User: What surface does this 76-residue minibinder cover on its target, a phage tail family protein from Varibaculum?

Target: MPSLNTPLQAEPLTTWQETAARLGGLIFGVRDSDGIFWVLNDVPKIYDVTLEGETGARAWRDGDWMGRTWIRATRMSLNVGVRVPPDKPSLVNVAVDKIKNALPLRESDILRVRDYRDYPLGWQVRCEDKIQVKKHRVGASLEIPLVAASPFAHPVDWETGATVWDVYETGLPKKTGGLRIPVTVPFIIKSAVVAGELRFIVAGSARPLSQIIISGPVRNPVVRDAVAGWRVAVNLDIKEGERLVIDPAARTVELNGASRRGAISGGFPVIDVGEHLITWSADGYTPEARLKIRVAESYL

Starting binder: SDEAKAQLIANALRRFQRRVRRLVREFRAAQAAVARSRDRSRDRARRSRRNLRSFRRRLRYLRRDFLRPLRLALRS

This is the structural model for those sequences.
Amino acid sequence: MPSLNTPLQAEPLTTWQETAARLGGLIFGVRDSDGIFWVLNDVPKIYDVTLEGETGARAWRDGDWMGRTWIRATRMSLNVGVRVPPDKPSLVNVAVDKIKNALPLRESDILRVRDYRDYPLGWQVRCEDKIQVKKHRVGASLEIPLVAASPFAHPVDWETGATVWDVYETGLPKKTGGLRIPVTVPFIIKSAVVAGELRFIVAGSARPLSQIIISGPVRNPVVRDAVAGWRVAVNLDIKEGERLVIDPAARTVELNGASRRGAISGGFPVIDVGEHLITWSADGYTPEARLKIRVAESYL
Amino acid sequence: SDEAKAQLIANALRRFQRRVRRLVREFRAAQAAVARSRDRSRDRARRSRRNLRSFRRRLRYLRRDFLRPLRLALRS
Repeated sequence: MPSLNTPLQAEPLTTWQETAARLGGLIFGVRDSDGIFWVLNDVPKIYDVTLEGETGARAWRDGDWMGRTWIRATRMSLNVGVRVPPDKPSLVNVAVDKIKNALPLRESDILRVRDYRDYPLGWQVRCEDKIQVKKHRVGASLEIPLVAASPFAHPVDWETGATVWDVYETGLPKKTGGLRIPVTVPFIIKSAVVAGELRFIVAGSARPLSQIIISGPVRNPVVRDAVAGWRVAVNLDIKEGERLVIDPAARTVELNGASRRGAISGGFPVIDVGEHLITWSADGYTPEARLKIRVAESYL
Repeated sequence: SDEAKAQLIANALRRFQRRVRRLVREFRAAQAAVARSRDRSRDRARRSRRNLRSFRRRLRYLRRDFLRPLRLALRS
């Protein structure tokens, strides 16, 4: 019986590979301390994308149900293998069994693919049950069929699979006693930092993951993207210690985890590839009020 | 404008510094894992040198990624 802390692989002899994958707690592209080479034969291949539209009671009425099409499933394959010491051919079956036992058949995992970037890219995947295995005396190759929620990869933490965000943050202009004090802004500081504004460029080959985060104390904030042309007003008093999170892809608005979609008005925000000028204002605030934009650049 | 370009440069610099700090943390963790290993001293040295080469390569790619938004900002 394996213990709770028994690793599926022996300790990898190399911890940074230029090309590697992580799935089900296994790392491919490494040699471990038992002498087994856990091989990544190719980067993941996308071979099918299934789209699905939503239908329902609105099918016989005017509405927006036909405008909702989303990617239901992306089919991918991951080609991996093992090579064992020539004097220990019995390790082939052991390693293949470990791979089969580690694969995420019932629950999803983040497939992490490391390349020459400073961060690995990830997909949320589940393994299908038809794994092709070719064995020979001192090794095996496996073709692992995967289903992903999205064909687009985004930056992830190698160890945890958590999304790695680029973060842009600004406050609101300081006010003192009704007097408009010119901020002591040397011409360099004035040109580099402007309260209430964020300029940044989003790279990638697909629409990024994003979150718009507003931290209190702030009353009735309004956020605009002058380049993309949207404006969203939030009819809430966001208190100290509270965070409002707008997720453009999910089209959700949550205050400390509770839905507040009904509190917004105007256009729903979109953050896309390209340049952005995001500005914000509010009816009332303290110096601690913050607008934060989180972006994970995404790739086809 | 000059103010717009400066803001883009400042945000690109903050992004770069955050990513460098993350990359340094990953490198330090990799070197700590080598140090904890029960391998021979020569094998540990080889792994340490491989980690350093990988760190340097990833830093080069990160620097290229940092320069891209600067080039776009400076063209306008």

Advisor: Its two helices cover the target's loops around W16 and D118, then reach across strands bearing D166, Y168 and R199 to I201, with E297 nearby. All structures and binding effects here are computed estimates, untested by experiment.

User: Binder F27 rests against target W16. Does F27Y weaken or strengthen binding?

Advisor: It is predicted to weaken binding greatly, and no reliable bound arrangement emerges. Tyrosine adds only a hydroxyl, so this spot may lack room or a partner for a polar group.

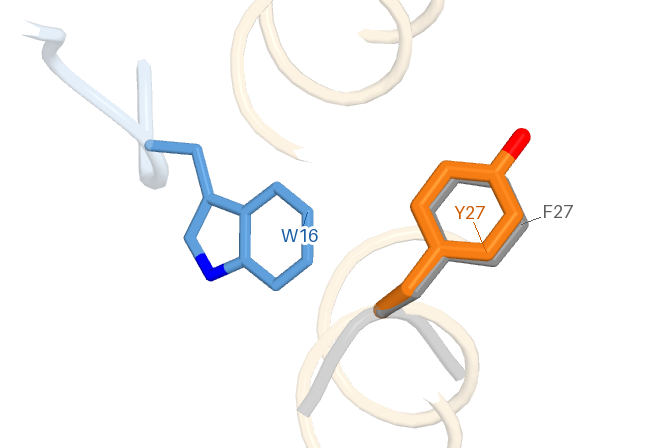
F27Y overlaid on the earlier design's pose near target W16, with the old side chain gray, the new one orange and target residues blue. Each close-up shows one of several predicted models, with close polar atoms joined by dashes; the text follows the consensus of the predictions, so the two can differ.

User: Binder R58 touches target W16, R114 and R117 and hydrogen-bonds to Q17's backbone. How would binding shift with R58P?

Advisor: It would likely weaken sharply, leaving the binder's placement uncertain. Proline cannot reproduce arginine's reach and probably disrupts the second helix too.

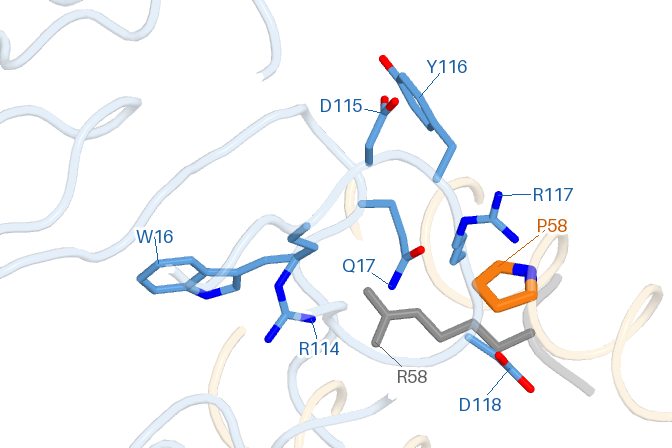
R58P with target W16, Q17 and R114 through D118.

User: Binder S54 makes no consistent target contact. Does S54I compromise recognition?

Advisor: No, predicted recognition improves greatly, making this the best design so far. I54 lies against target W16 and E18, and its larger, nonpolar side chain probably fills space that serine leaves open. Elsewhere, binder R58 gains contact with target D118, while binder R19 loses its salt bridge to target D166.

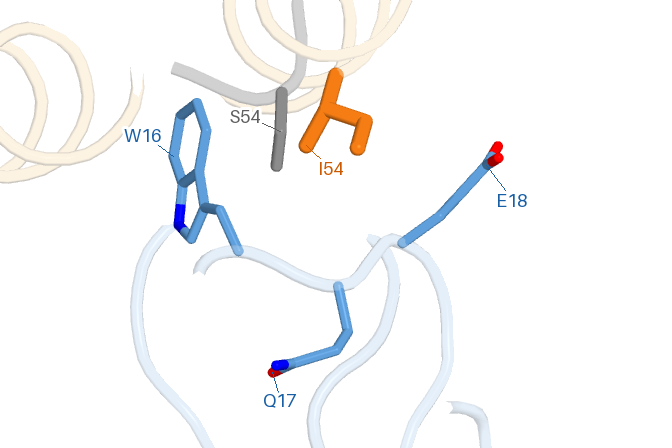
S54I with target W16, Q17 and E18.

User: Binder L23 contacts target W16 and D118. Does adding L23W outperform the best design so far at binding?

Advisor: No, it is predicted to underperform badly, with no dependable binding geometry. Tryptophan is probably too bulky for the space leucine occupies.

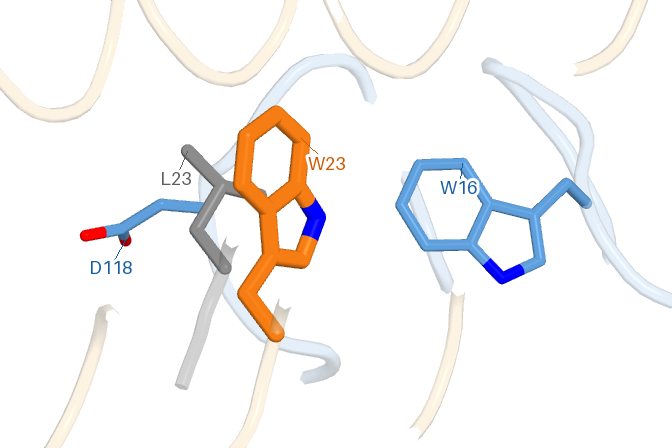
L23W with target W16 and D118.

User: Binder I9 has no lasting target contact. Can you tell me whether I9L damages the interface?

Advisor: Binding likely holds. Leucine also makes no lasting contact, which may explain the tolerance despite some shifted contacts along the second helix. I9 stays.

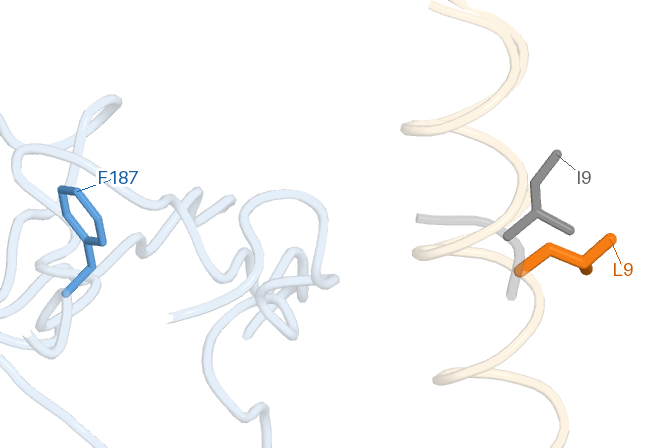
I9L with target F187.

User: Binder F55 sits against target W16. Does F55K weaken or strengthen binding?

Advisor: It weakens predicted binding severely, and the binder cannot be placed reliably. Lysine probably sacrifices aromatic packing while bringing a charge into nonpolar surroundings.

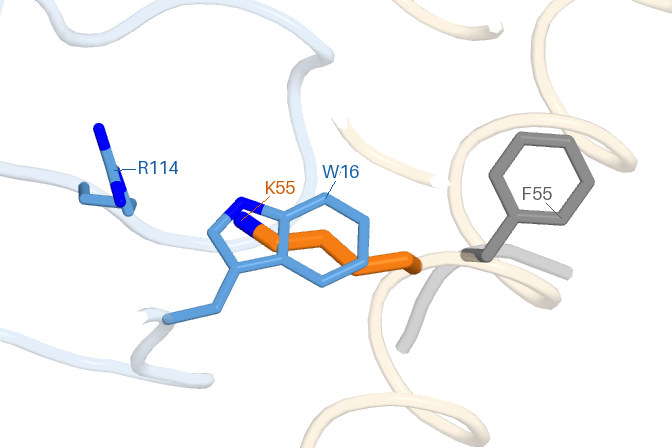
F55K overlaid on the earlier design's pose, with target W16 and R114.

User: Back at binder F27, beside target W16, how would binding shift with F27A?

Advisor: It would likely weaken greatly. Alanine still touches W16, but binder L23 loses contact with target D118, and gains elsewhere on the first helix do not compensate. Together with F27Y, this suggests the position needs both phenylalanine's bulk and its nonpolar tip.

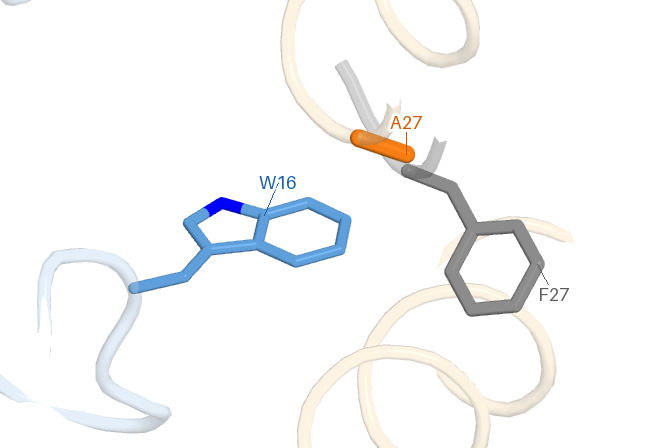
F27A with target W16.

User: Binder A4 touches target R199. Does A4V compromise recognition?

Advisor: No, predicted recognition is essentially unaffected. Valine meets the same residue, and its extra bulk near the start of the helix seems to add little. A4 stays.

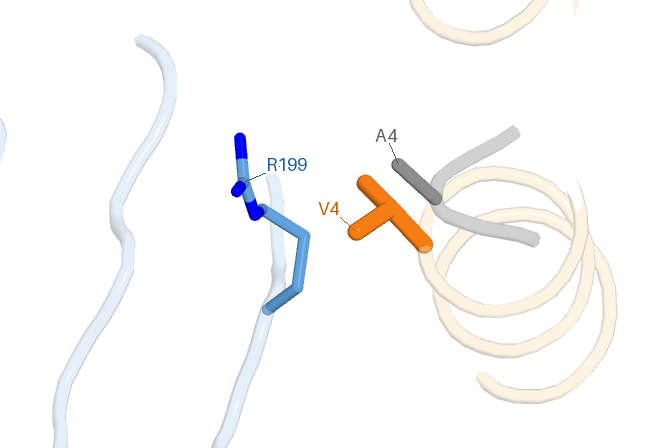
A4V with target R199.

User: In the best design so far, binder R22 only grazes target V164. Does the R22I variant outperform that design?

Advisor: No, its predicted binding is far worse. Isoleucine also just brushes V164, so that contact does not explain the drop. The cause may be indirect: despite some gains elsewhere, binder L23 loses target D118, binder E26 loses target W16, and binder R58 loses a hydrogen bond to target E18's backbone.

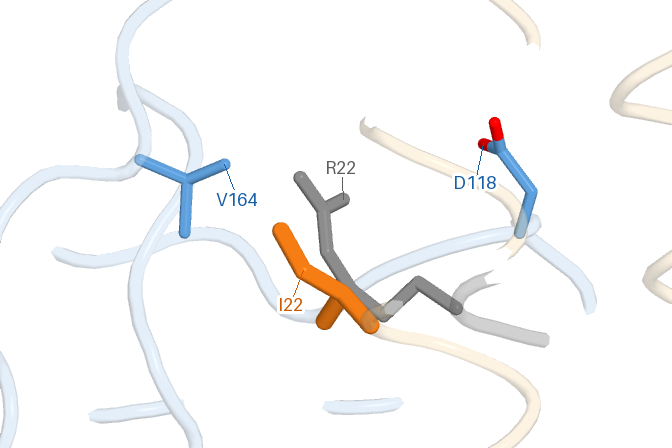
R22I with target D118 and V164.

User: Binder N11 contacts target Y168 and hydrogen-bonds to R199's backbone. Can you tell me whether N11V damages the interface?

Advisor: It likely benefits binding, so S54I+N11V becomes the best design so far. Valine gives up the hydrogen bond but keeps the Y168 contact, suggesting that a nonpolar group better suits this aromatic neighbor. Binder Q7 also gains a hydrogen bond to target R199, and binder R57 a salt bridge to target D115.

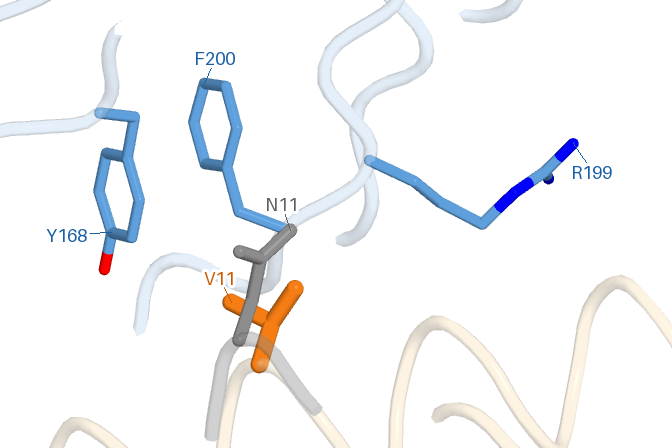
N11V with target Y168, R199 and F200.

User: Binder N51 leans on target W16. Does N51Q weaken or strengthen binding?

Advisor: Neither; predicted binding is steady. Glutamine keeps that contact and adds a hydrogen bond to target T14, which may merely replace bonds to water. N51 stays.

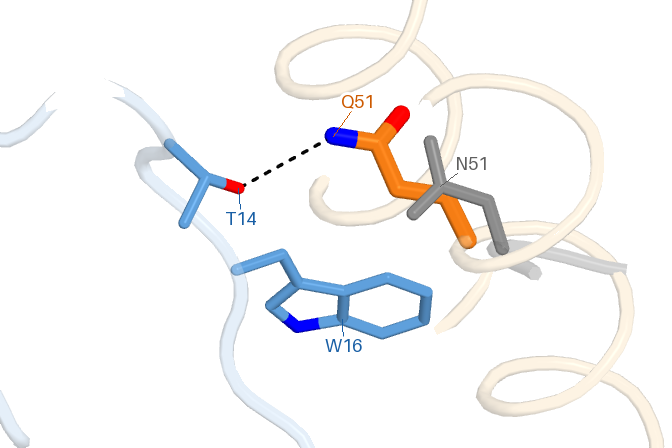
N51Q with target T14 and W16.

User: Binder P69 now touches target A203. How would binding shift with P69K?

Advisor: It would probably strengthen, and the mutation joins the best design so far. Lysine hydrogen-bonds to target I201's backbone and forms a salt bridge with target E297. Those contacts plausibly explain the gain, though removing proline may also steady the helix.

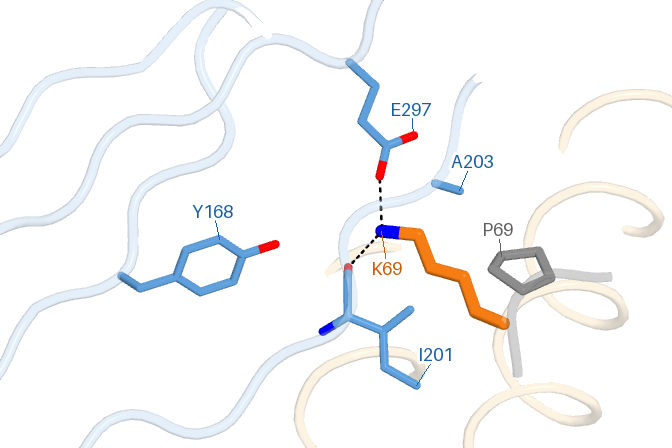
P69K with target Y168, I201, A203 and E297.

User: Binder R47 hydrogen-bonds to the backbone of target L13. Does R47T compromise recognition?

Advisor: No, recognition is expected to stay about the same. Threonine loses that bond and only skims target T14, suggesting this peripheral contact contributes little. R47 is kept.

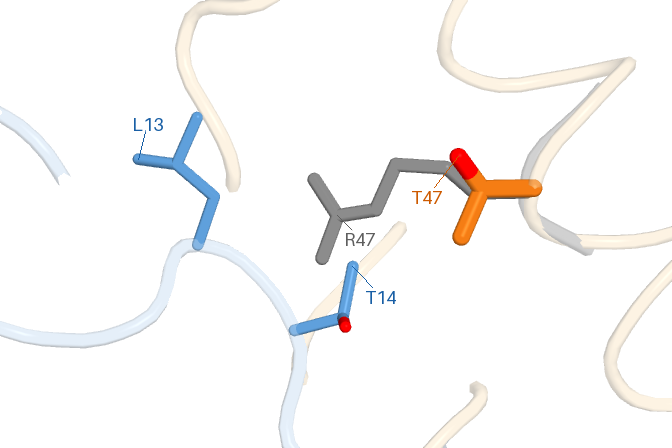
R47T with target L13 and T14.

User: Binder I54 now contacts target W16, Q17 and E18. Does the I54V variant outperform the best design so far?

Advisor: No, they are predicted to bind alike, so I54 remains. Valine loses Q17 but still meets W16 and E18. Either branched nonpolar side chain apparently supplies the packing that serine lacks.

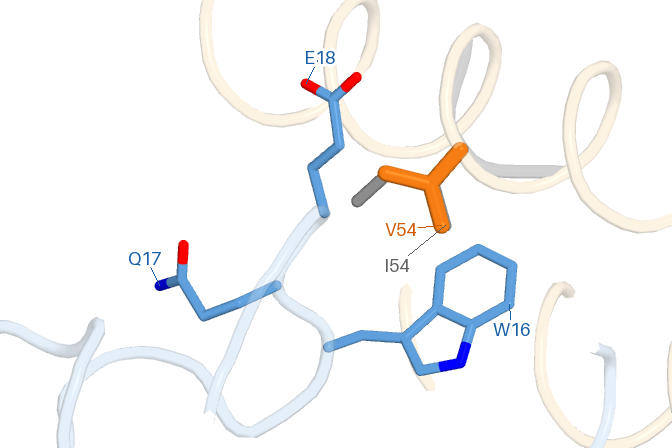
I54V with target W16, Q17 and E18.

User: Binder E26 lies against target W16. Can you tell me whether E26Q damages the interface?

Advisor: Binding likely holds. Glutamine preserves the contact, suggesting that shape matters more than charge here, although binder R47 loses its bond to target L13. E26 stays.

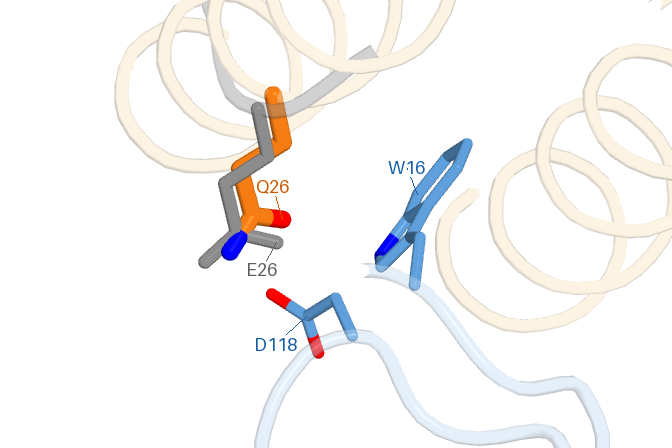
E26Q with target W16 and D118.

User: Binder L62 touches target D118. Does L62Q weaken or strengthen binding?

Advisor: It weakens predicted binding, so L62 is kept. Glutamine retains the contact and even hydrogen-bonds to D118, but that bond may not repay the cost of taking a polar amide out of water.

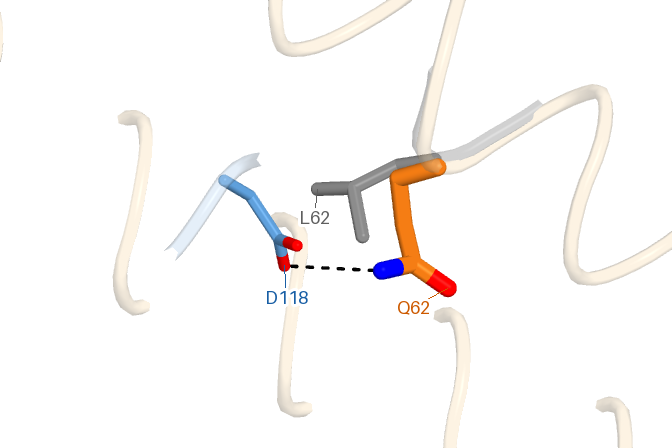
L62Q with target D118.

User: Which design comes out best, and what does this target want from a binder?

Advisor: The best carries N11V+S54I+P69K. It is predicted to bind far better than the starting design, with a confidently modeled interface.

Final binder: SDEAKAQLIAVALRRFQRRVRRLVREFRAAQAAVARSRDRSRDRARRSRRNLRIFRRRLRYLRRDFLRKLRLALRS

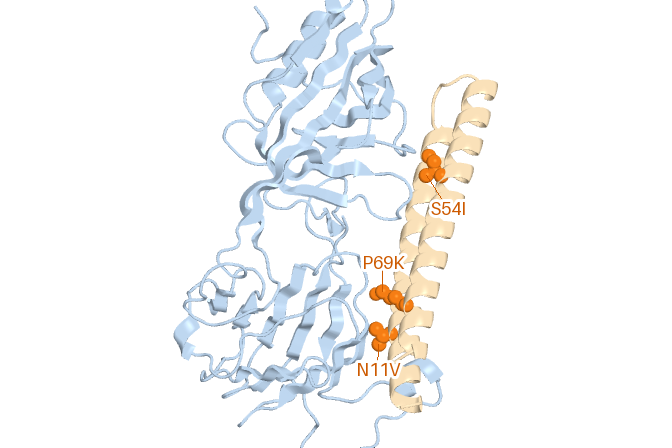
The whole final complex, with the target pale blue, the binder pale orange and the side chains of N11V+S54I+P69K as orange spheres.

Above all, the predictions favor close nonpolar packing around target W16: leucine at binder position 23, phenylalanines at 27 and 55, and isoleucine or valine at 54. Along the target's D118 loop, they favor keeping binder R58, which hydrogen-bonds to the backbone of both loops, and binder L62. They also favor binder R22, which hydrogen-bonds to target D118 and Y119 in the final model, though its role is less clear.

Toward the strands, they favor a small nonpolar residue at binder position 11, against target Y168 and F200, and lysine at 69 to reach target E297. Binder R15 and R19 form salt bridges with the target's acidic residues, but no step tests them. Binder positions 4, 9, 26, 47 and 51 tolerate the mutations tried.

The predictions argue against crowding target W16, shrinking binder F27, adding a hydroxyl at 27 or a charge at 55, and putting proline at 58. They also caution against trading nonpolar packing for a hydrogen bond: at both 11 and 62, the nonpolar side chain fares better.